Nanobody design against a bacterial RelE/StbE family toxin

The target was an mRNA interferase toxin from a type II toxin-antitoxin system, with the sequence: MAAYRVVLTPAAERQLAKMPHQAREMVAAVLVALGTNPRPTGCIKLSGTEDLWRIRVRQYRVIYQILDAELIVTIVKVGDRKDVYR

The starting binder was a nanobody (VHH), numbered here sequentially rather than by an antibody scheme: QVQLVESGGGLVQTGGSLRLSCAASGRTDIVILMGWFRQAPGKEREFVSSILRSNGKTFYANSVKGRFTISRDNAKNTVYLQMNSLKAEDTAVYYCAAMRLSRIRVDSADAYNYWGQGTQVTVSS

Folding the sequences together gives this model.
Amino acid sequence: MAAYRVVLTPAAERQLAKMPHQAREMVAAVLVALGTNPRPTGCIKLSGTEDLWRIRVRQYRVIYQILDAELIVTIVKVGDRKDVYR
Amino acid sequence: QVQLVESGGGLVQTGGSLRLSCAASGRTDIVILMGWFRQAPGKEREFVSSILRSNGKTFYANSVKGRFTISRDNAKNTVYLQMNSLKAEDTAVYYCAAMRLSRIRVDSADAYNYWGQGTQVTVSS
Repeated sequence: MAAYRVVLTPAAERQLAKMPHQAREMVAAVLVALGTNPRPTGCIKLSGTEDLWRIRVRQYRVIYQILDAELIVTIVKVGDRKDVYR
Repeated sequence: QVQLVESGGGLVQTGGSLRLSCAASGRTDIVILMGWFRQAPGKEREFVSSILRSNGKTFYANSVKGRFTISRDNAKNTVYLQMNSLKAEDTAVYYCAAMRLSRIRVDSADAYNYWGQGTQVTVSS
């Protein structure tokens, strides 16, 4: 199955490590799915950005970049809605 | 931090079935995917199947779809690979593998952090 490679920035890794275990598992499932389809239902492209996208997982937001030519998805930030845009 | 122990390999005739098991121990809470790779003599290790720990979503190599079924028992931290309709090209050492949340590519060996020692599956005519 052709798939994007999903990589996390150090910031995204730290943010995931702070999450409650159940929330981290739910986010992990979404990140794996992005490797198969980086533009799933519910994703939005962020305005004024360099190819940044957002998807919701419960109260959390995942901010990511899609590089179609390289087949890479980079997870830039993960966090609660109030924290992720800072 | 995670140890993986495979079992269930053996010798079987073409068209037969085998069931592999892989039990995980240690820091199993950090594992997001568990699955199987295989390596035949003189070939690269190739992806067979994996299963997501959280929701049970499965992934299969095209060469095994419809013949192999991966399943899990989270209470036992164990995954199973039911291999049906076995063919000579299925002969290989089968390795259990586990991935933590860092670099995700379901079908790439280098994304998996923990490995078992392997179990031989031999399919004869």

The site spanned the target's N-terminal residues M1 to Y4, the strand from R5 to L8, and helical residues including L16, R24, E25, A28, A29, L31 and V32. In the starting binder, I32 of CDR1 and L52, S54 and F59 of CDR2 lay against the helical surface. In CDR3, L101 touched target L16 and A28, R103 and R105 lay along the strand, and I104 paired its backbone with target V6.

Every structure and binding outcome described here was computed, not measured. Each step applied one or more swaps to the parent, the best binder up to that point, and was compared with it.

The first step, R105Q in CDR3, improved predicted binding. The binder's arginine had rested against target R5, and glutamine kept that contact. Removing a positive charge from beside another probably eased repulsion while retaining a long polar side chain. This variant became the parent.

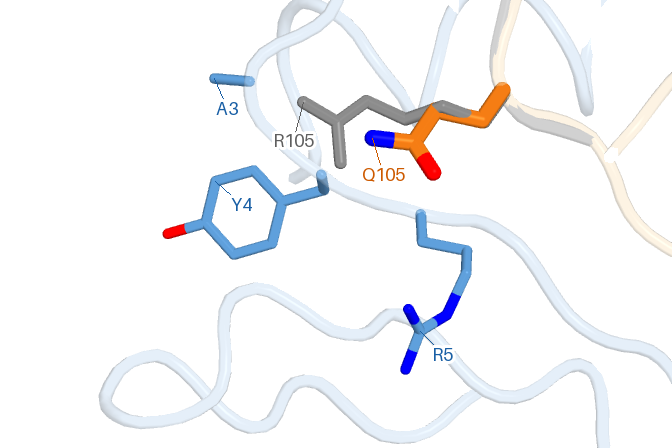
R105Q near target A3, Y4 and R5, with the old side chain in gray, the new one in orange and target residues in blue. Here and below, any dashes link polar atoms that lie close in one sampled model; the description keeps to bonds found in a majority of the models.

S102G, also in CDR3, gave a better predicted binder and was kept. Serine had grazed target V6, V7, L8 and E13, whereas glycine only brushed V6 and L8. Next door, binder L101 gained contact with target R24. Glycine's small size and backbone freedom may have let the loop settle more comfortably.

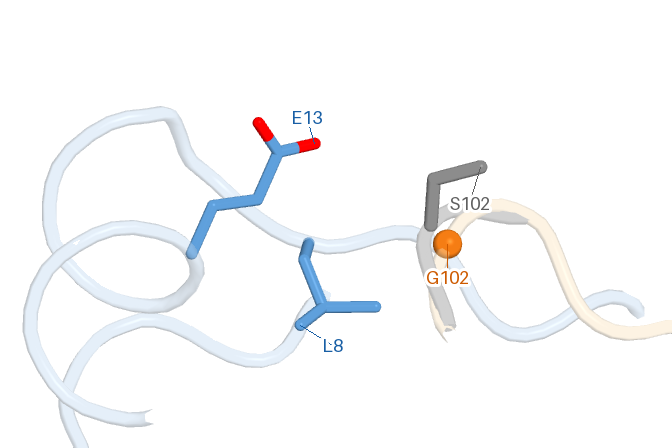
S102G with target L8 and E13.

With D107G, predicted binding was essentially unchanged. This CDR3 aspartate had leaned on target M1, which glycine hardly reached, so the contact seemed to contribute little. The parent stayed as it was.

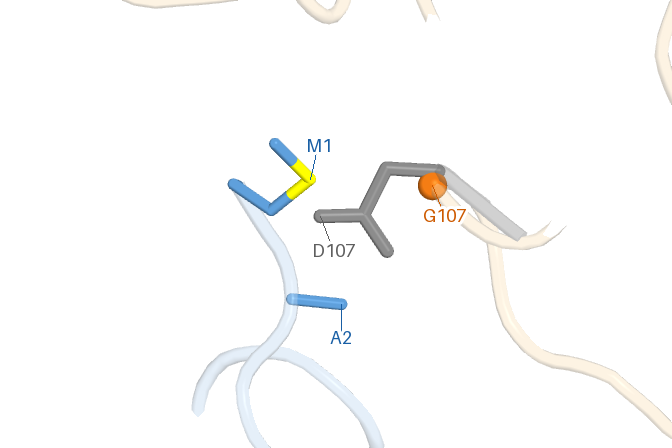
D107G beside target M1 and A2.

L52D in CDR2 greatly reduced predicted binding. Leucine had covered target A29 and V32, and the variant could not be placed reliably on the target. An aspartate on this nonpolar patch would probably have to shed water with no partner to compensate for its charge.

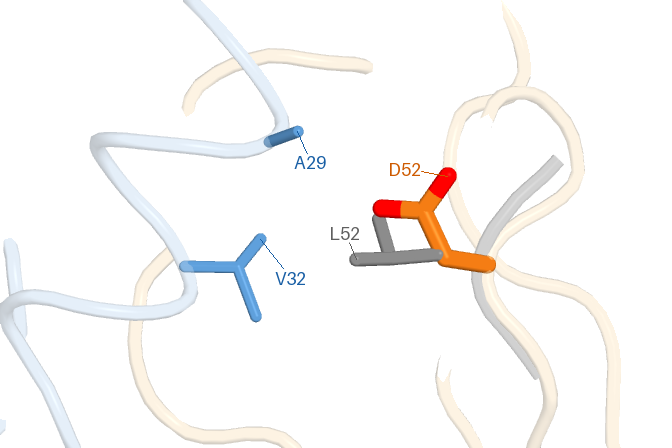
L52D laid onto the parent's pose, with target A29 and V32.

The predicted effect of D29N in CDR1 was neutral, and the swap was not kept. Both side chains only skimmed target H21, suggesting that the charge mattered little at this edge of the site.

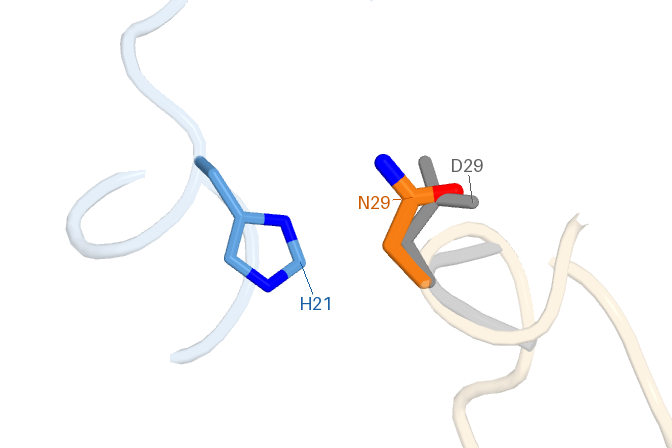
D29N near target H21.

D29R+L33F+S54T+L101T made a much poorer predicted binder. In the parent, binder D29 had grazed target H21, L33 had touched V32, S54 had touched E25, and L101 had lain across L16, R24 and A28. No dependable pose emerged for the variant. A shorter, more polar residue at 101 or a bulky ring at 33 could have disturbed the nonpolar packing, but the step did not separate the swaps.

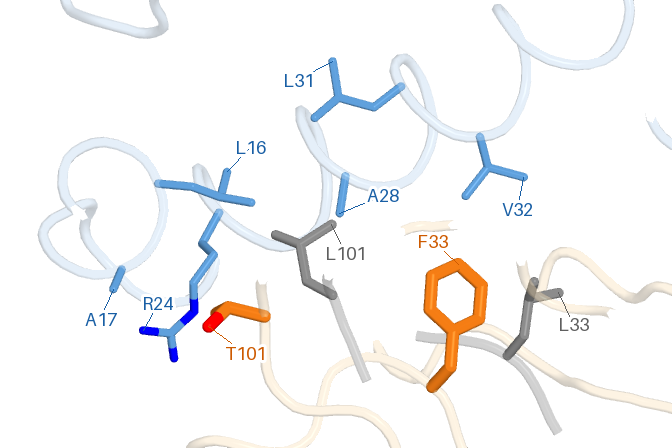
L101T and L33F with target L16, R24, A28, L31 and V32.

S108A in CDR3 had a positive predicted effect and entered the parent. Serine had made no consistent contact, and alanine only brushed target R5. The larger changes were nearby: binder G102 formed a backbone hydrogen bond with target L8, and binder Q105 hydrogen-bonded to target R5 and the backbone of A2, although binder L101 lost target L16. The benefit was probably indirect, arising from the shape of the loop.

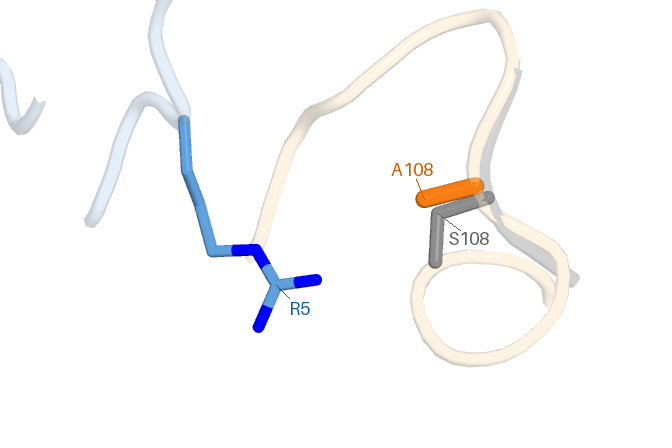
S108A next to target R5.

Predicted binding fell sharply with R53I+N55Y+I104L+D110E. The binder lost its salt bridges from R53 to target E25 and from D110 to target R5. L104 touched target L8 and L31 but lacked the backbone pairing with V6. The pose shifted, with the new Y55 lying on target E25, M26 and A29 and CDR2 making fresh hydrogen bonds to E25. Meanwhile binder L101 left target R24 and A28, and G102 lost its bond to target L8. The gains in CDR2 apparently did not make up for these losses, though no single swap could be blamed.

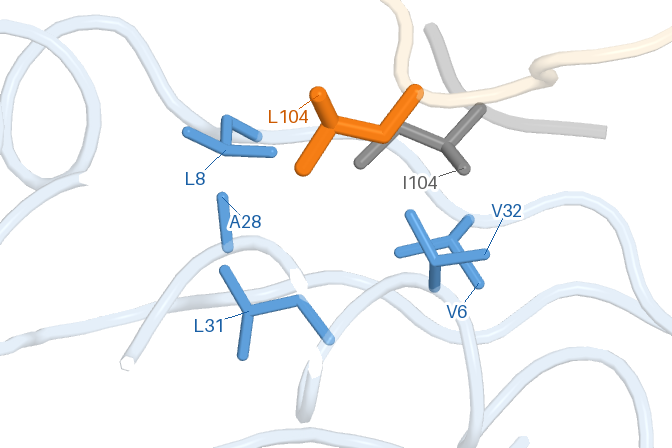
I104L among target V6, L8, A28, L31 and V32.

L52V left predicted binding about the same and was not adopted at this step. Leucine had touched target A29 in this parent, and valine touched both A29 and V32. Elsewhere, binder F59, L101 and R103 gained packing against target T36, L16 and V7, respectively, while the hydrogen bonds from binder G102 and Q105 disappeared. Set beside L52D, this suggested that nonpolar character mattered more than length at position 52.

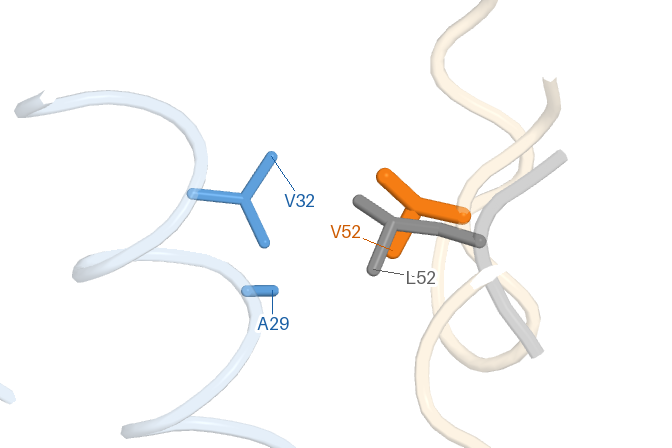
L52V facing target A29 and V32.

D107N produced a poorer predicted binder. Asparagine only grazed target M1, where aspartate had rested against it. The contacts did not explain the result, since glycine had given up the same packing and charge without penalty in an earlier parent.

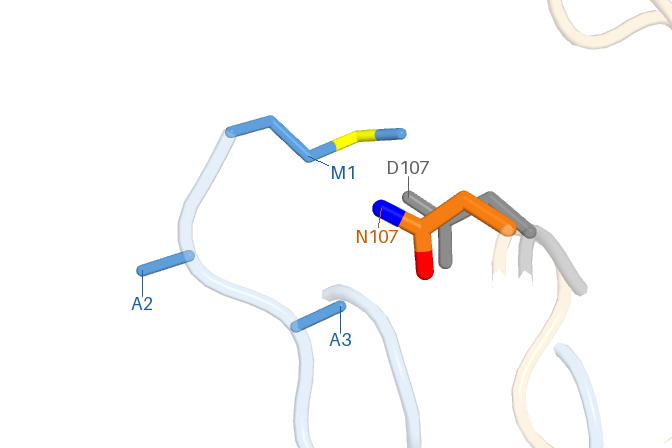
D107N with target M1, A2 and A3.

L52V+R103T+D107N+A111T improved predicted binding, and all four swaps were carried forward. Binder V52 stayed on target A29. Binder R103 had held its positive charge close to target R5, and threonine kept the contact without the charge. N107 now lay on target M1 and hydrogen-bonded to the backbone of A2, while T111 lightly touched target R5, which alanine had not consistently reached. Binder L101 regained target L16 and Q105 packed against target A2, although the bond between binder G102 and target L8 was lost.

Relief of repulsion at 103 was a plausible contributor, echoing R105Q, but it was not tested alone. L52V had been neutral by itself and D107N unfavorable, so the gain appeared to depend on the other swaps or on the combination.

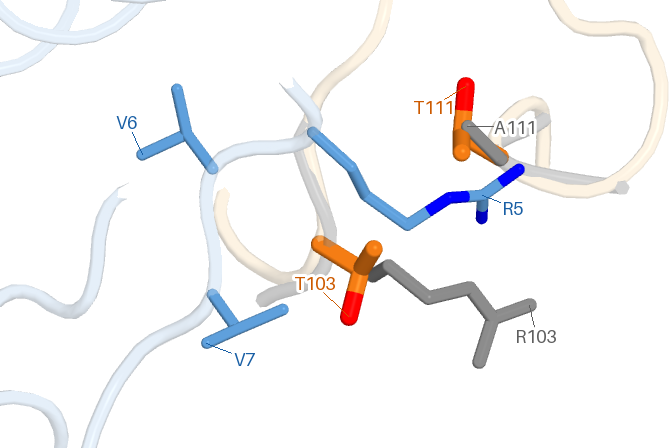
R103T and A111T along target R5, V6 and V7.

For I104L, predicted binding was effectively unchanged, and the parent kept isoleucine. Leucine preserved the backbone pairing with target V6 and the packing on L31 and V32, and also packed against V6. Either aliphatic side chain seemed to fit, so this swap was unlikely to explain the earlier loss with R53I+N55Y+I104L+D110E by itself.

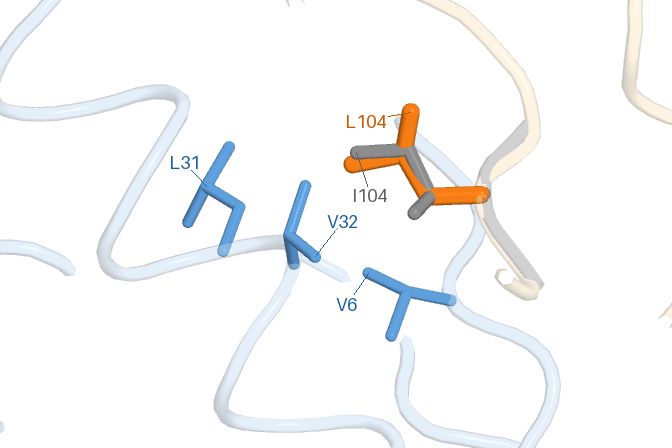
I104L with target V6, L31 and V32.

The predicted effect of I32F+R53K+L101I+A108P was strongly negative. The parent's I32 had sat on target A28, its R53 had paired with target E25, its L101 had covered target L16, R24 and A28, and its A108 had brushed target R5. The variant's placement was too uncertain to read contacts from. Crowding by phenylalanine, altered salt-bridge geometry with lysine, or a loop constrained by proline were all possible causes.

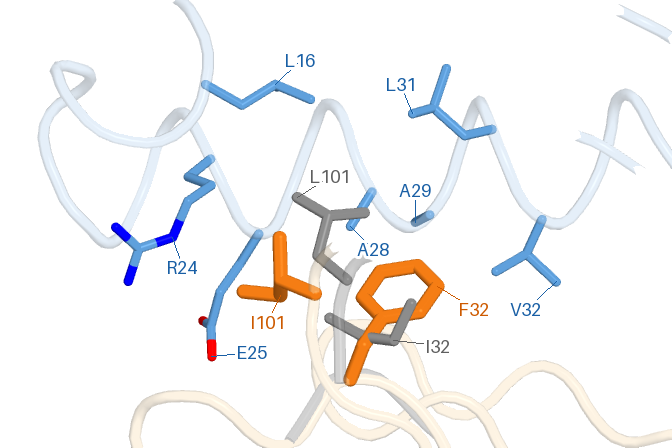
L101I and I32F laid onto the parent's pose, with target L16, R24, E25, A28 and V32.

S54H in CDR2 was neither a better nor a poorer predicted binder, and it was set aside. Serine had touched target E25, and histidine extended the contact to M26 and A29. There was evidently room for a larger residue, but the added surface brought no clear return.

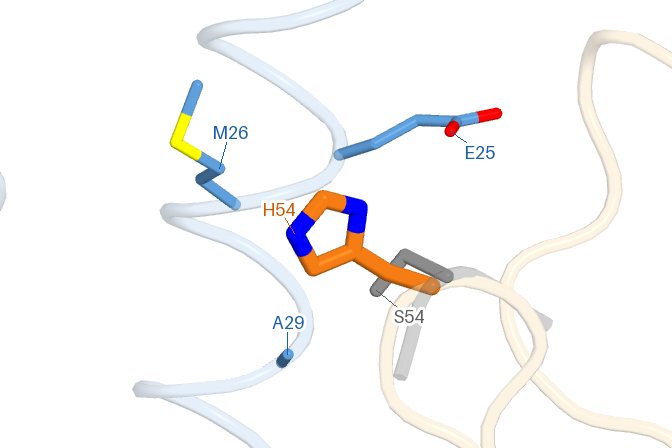
S54H against target E25, M26 and A29.

F59W+G102K+T103L+D110I reduced predicted binding by a wide margin. Binder F59 had packed on target V32, G102 had lain lightly against target V6 and L8, and T103 and D110 had both met target R5, the latter through a salt bridge. No trustworthy complex was predicted for the variant. Extra bulk at 59 or 102 and removal of the acid at 110 could each have hurt, but their effects could not be told apart.

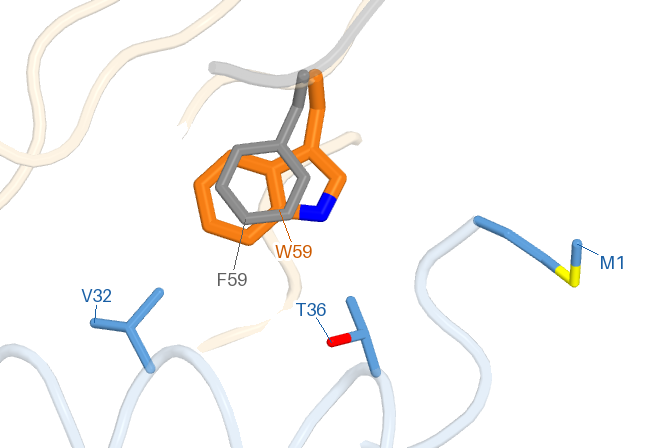
F59W with target M1, V32 and T36.

I104H gave a far poorer predicted binder. Histidine kept the backbone pairing with target V6, packed on V6, L31 and V32, and even added a hydrogen bond to the backbone of L31. Further along CDR3, however, binder Q105 and N107 lost their hold on target A2. Since leucine had been tolerated, a polar ring probably suited this nonpolar pocket badly and may have displaced the adjoining loop.

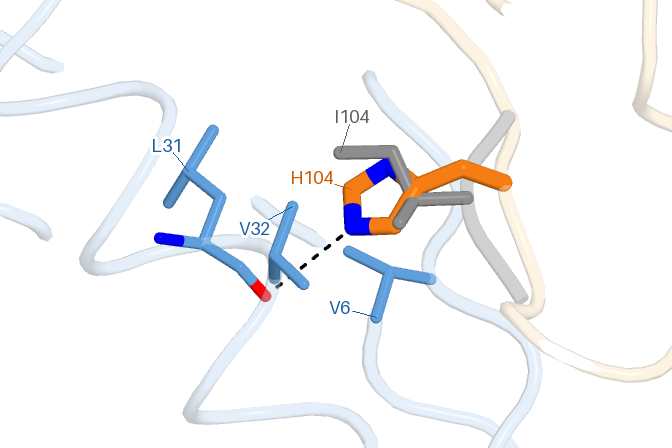
I104H among target V6, L31 and V32.

L101I had a negligible predicted effect, and leucine was retained. Isoleucine still touched target R24 and A28 and exchanged L16 for L8. The position appeared to accept either aliphatic shape, which made L101I an unlikely sole cause of the loss with I32F+R53K+L101I+A108P.

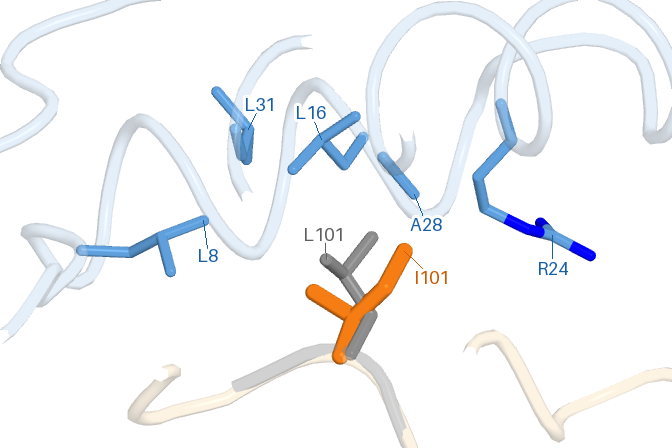
L101I with target L8, L16, R24 and A28.

With T111D in CDR3, predicted binding was reduced. Aspartate formed a salt bridge with target R5, which threonine had only grazed, but binder Q105 and N107 lost their contacts with target A2. Binder D110 already paired with R5 in the parent, so another acid may have added little while pulling the loop away from the target's N-terminus.

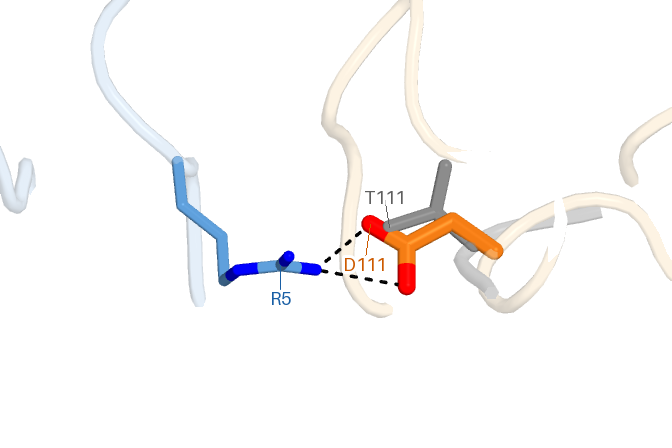
T111D beside target R5.

S54N+L101S+N107G+A108L had a large negative predicted effect and yielded no reliable pose. In the parent, binder S54 had met target E25, L101 had covered target L16, R24 and A28, N107 had engaged target M1 and A2, and A108 had skimmed target R5. Replacing the leucine with a small polar serine was a reasonable suspect, but the other swaps could have contributed.

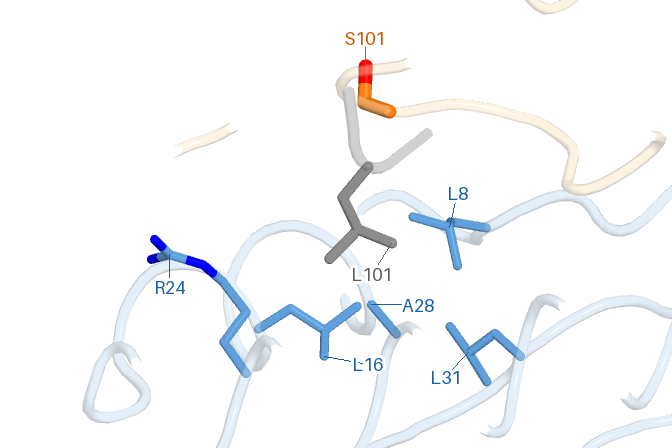
L101S laid onto the parent's pose, with target L8, L16, R24, A28 and L31.

The best design overall carried L52V+S102G+R103T+R105Q+D107N+S108A+A111T. It was a much better predicted binder than the starting nanobody, and its interface was modelled with confidence. Its sequence was: QVQLVESGGGLVQTGGSLRLSCAASGRTDIVILMGWFRQAPGKEREFVSSIVRSNGKTFYANSVKGRFTISRDNAKNTVYLQMNSLKAEDTAVYYCAAMRLGTIQVNAADTYNYWGQGTQVTVSS

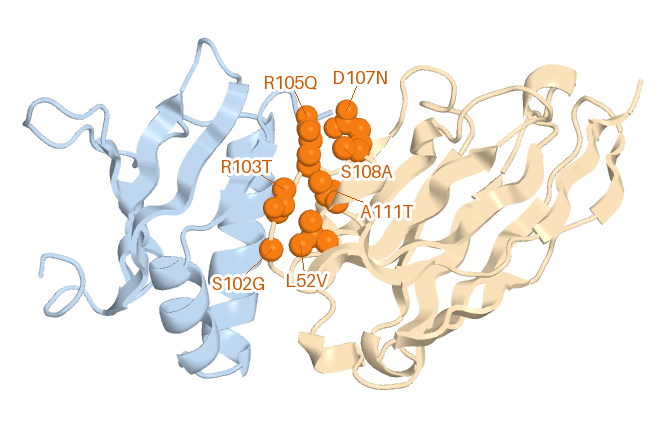
The whole final complex, with the target in pale blue, the binder in pale orange and side chains that differ from the start as orange spheres.

The predictions favored a nonpolar center over the target's helical surface. Binder position 104 needed an aliphatic residue, isoleucine or leucine, against target L31 and V32, with its backbone paired to V6. Leucine or isoleucine suited binder position 101 over target R24 and A28, and leucine or valine suited position 52 over target A29. Binder I32 and F59 completed this surface on target A28 and V32, and framework F47 rested on target M1, though none was varied alone.

Around that center, the predictions favored neutral polar residues at binder positions 103 and 105 beside target R5, with the clearest evidence at 105, and small residues at 102 and 108. The best design also held target A2 through Q105 and N107, although asparagine at 107 was unfavorable when introduced alone. It kept salt bridges from binder R53 to target E25 and from binder D110 to target R5, whose individual worth was not isolated. The features to avoid were a charge at binder position 52, a polar ring at 104, an added acid at 111 and, probably, positive charge next to target R5. An extra hydrogen bond or salt bridge did not improve predicted binding when it came at the expense of the existing CDR3 contacts.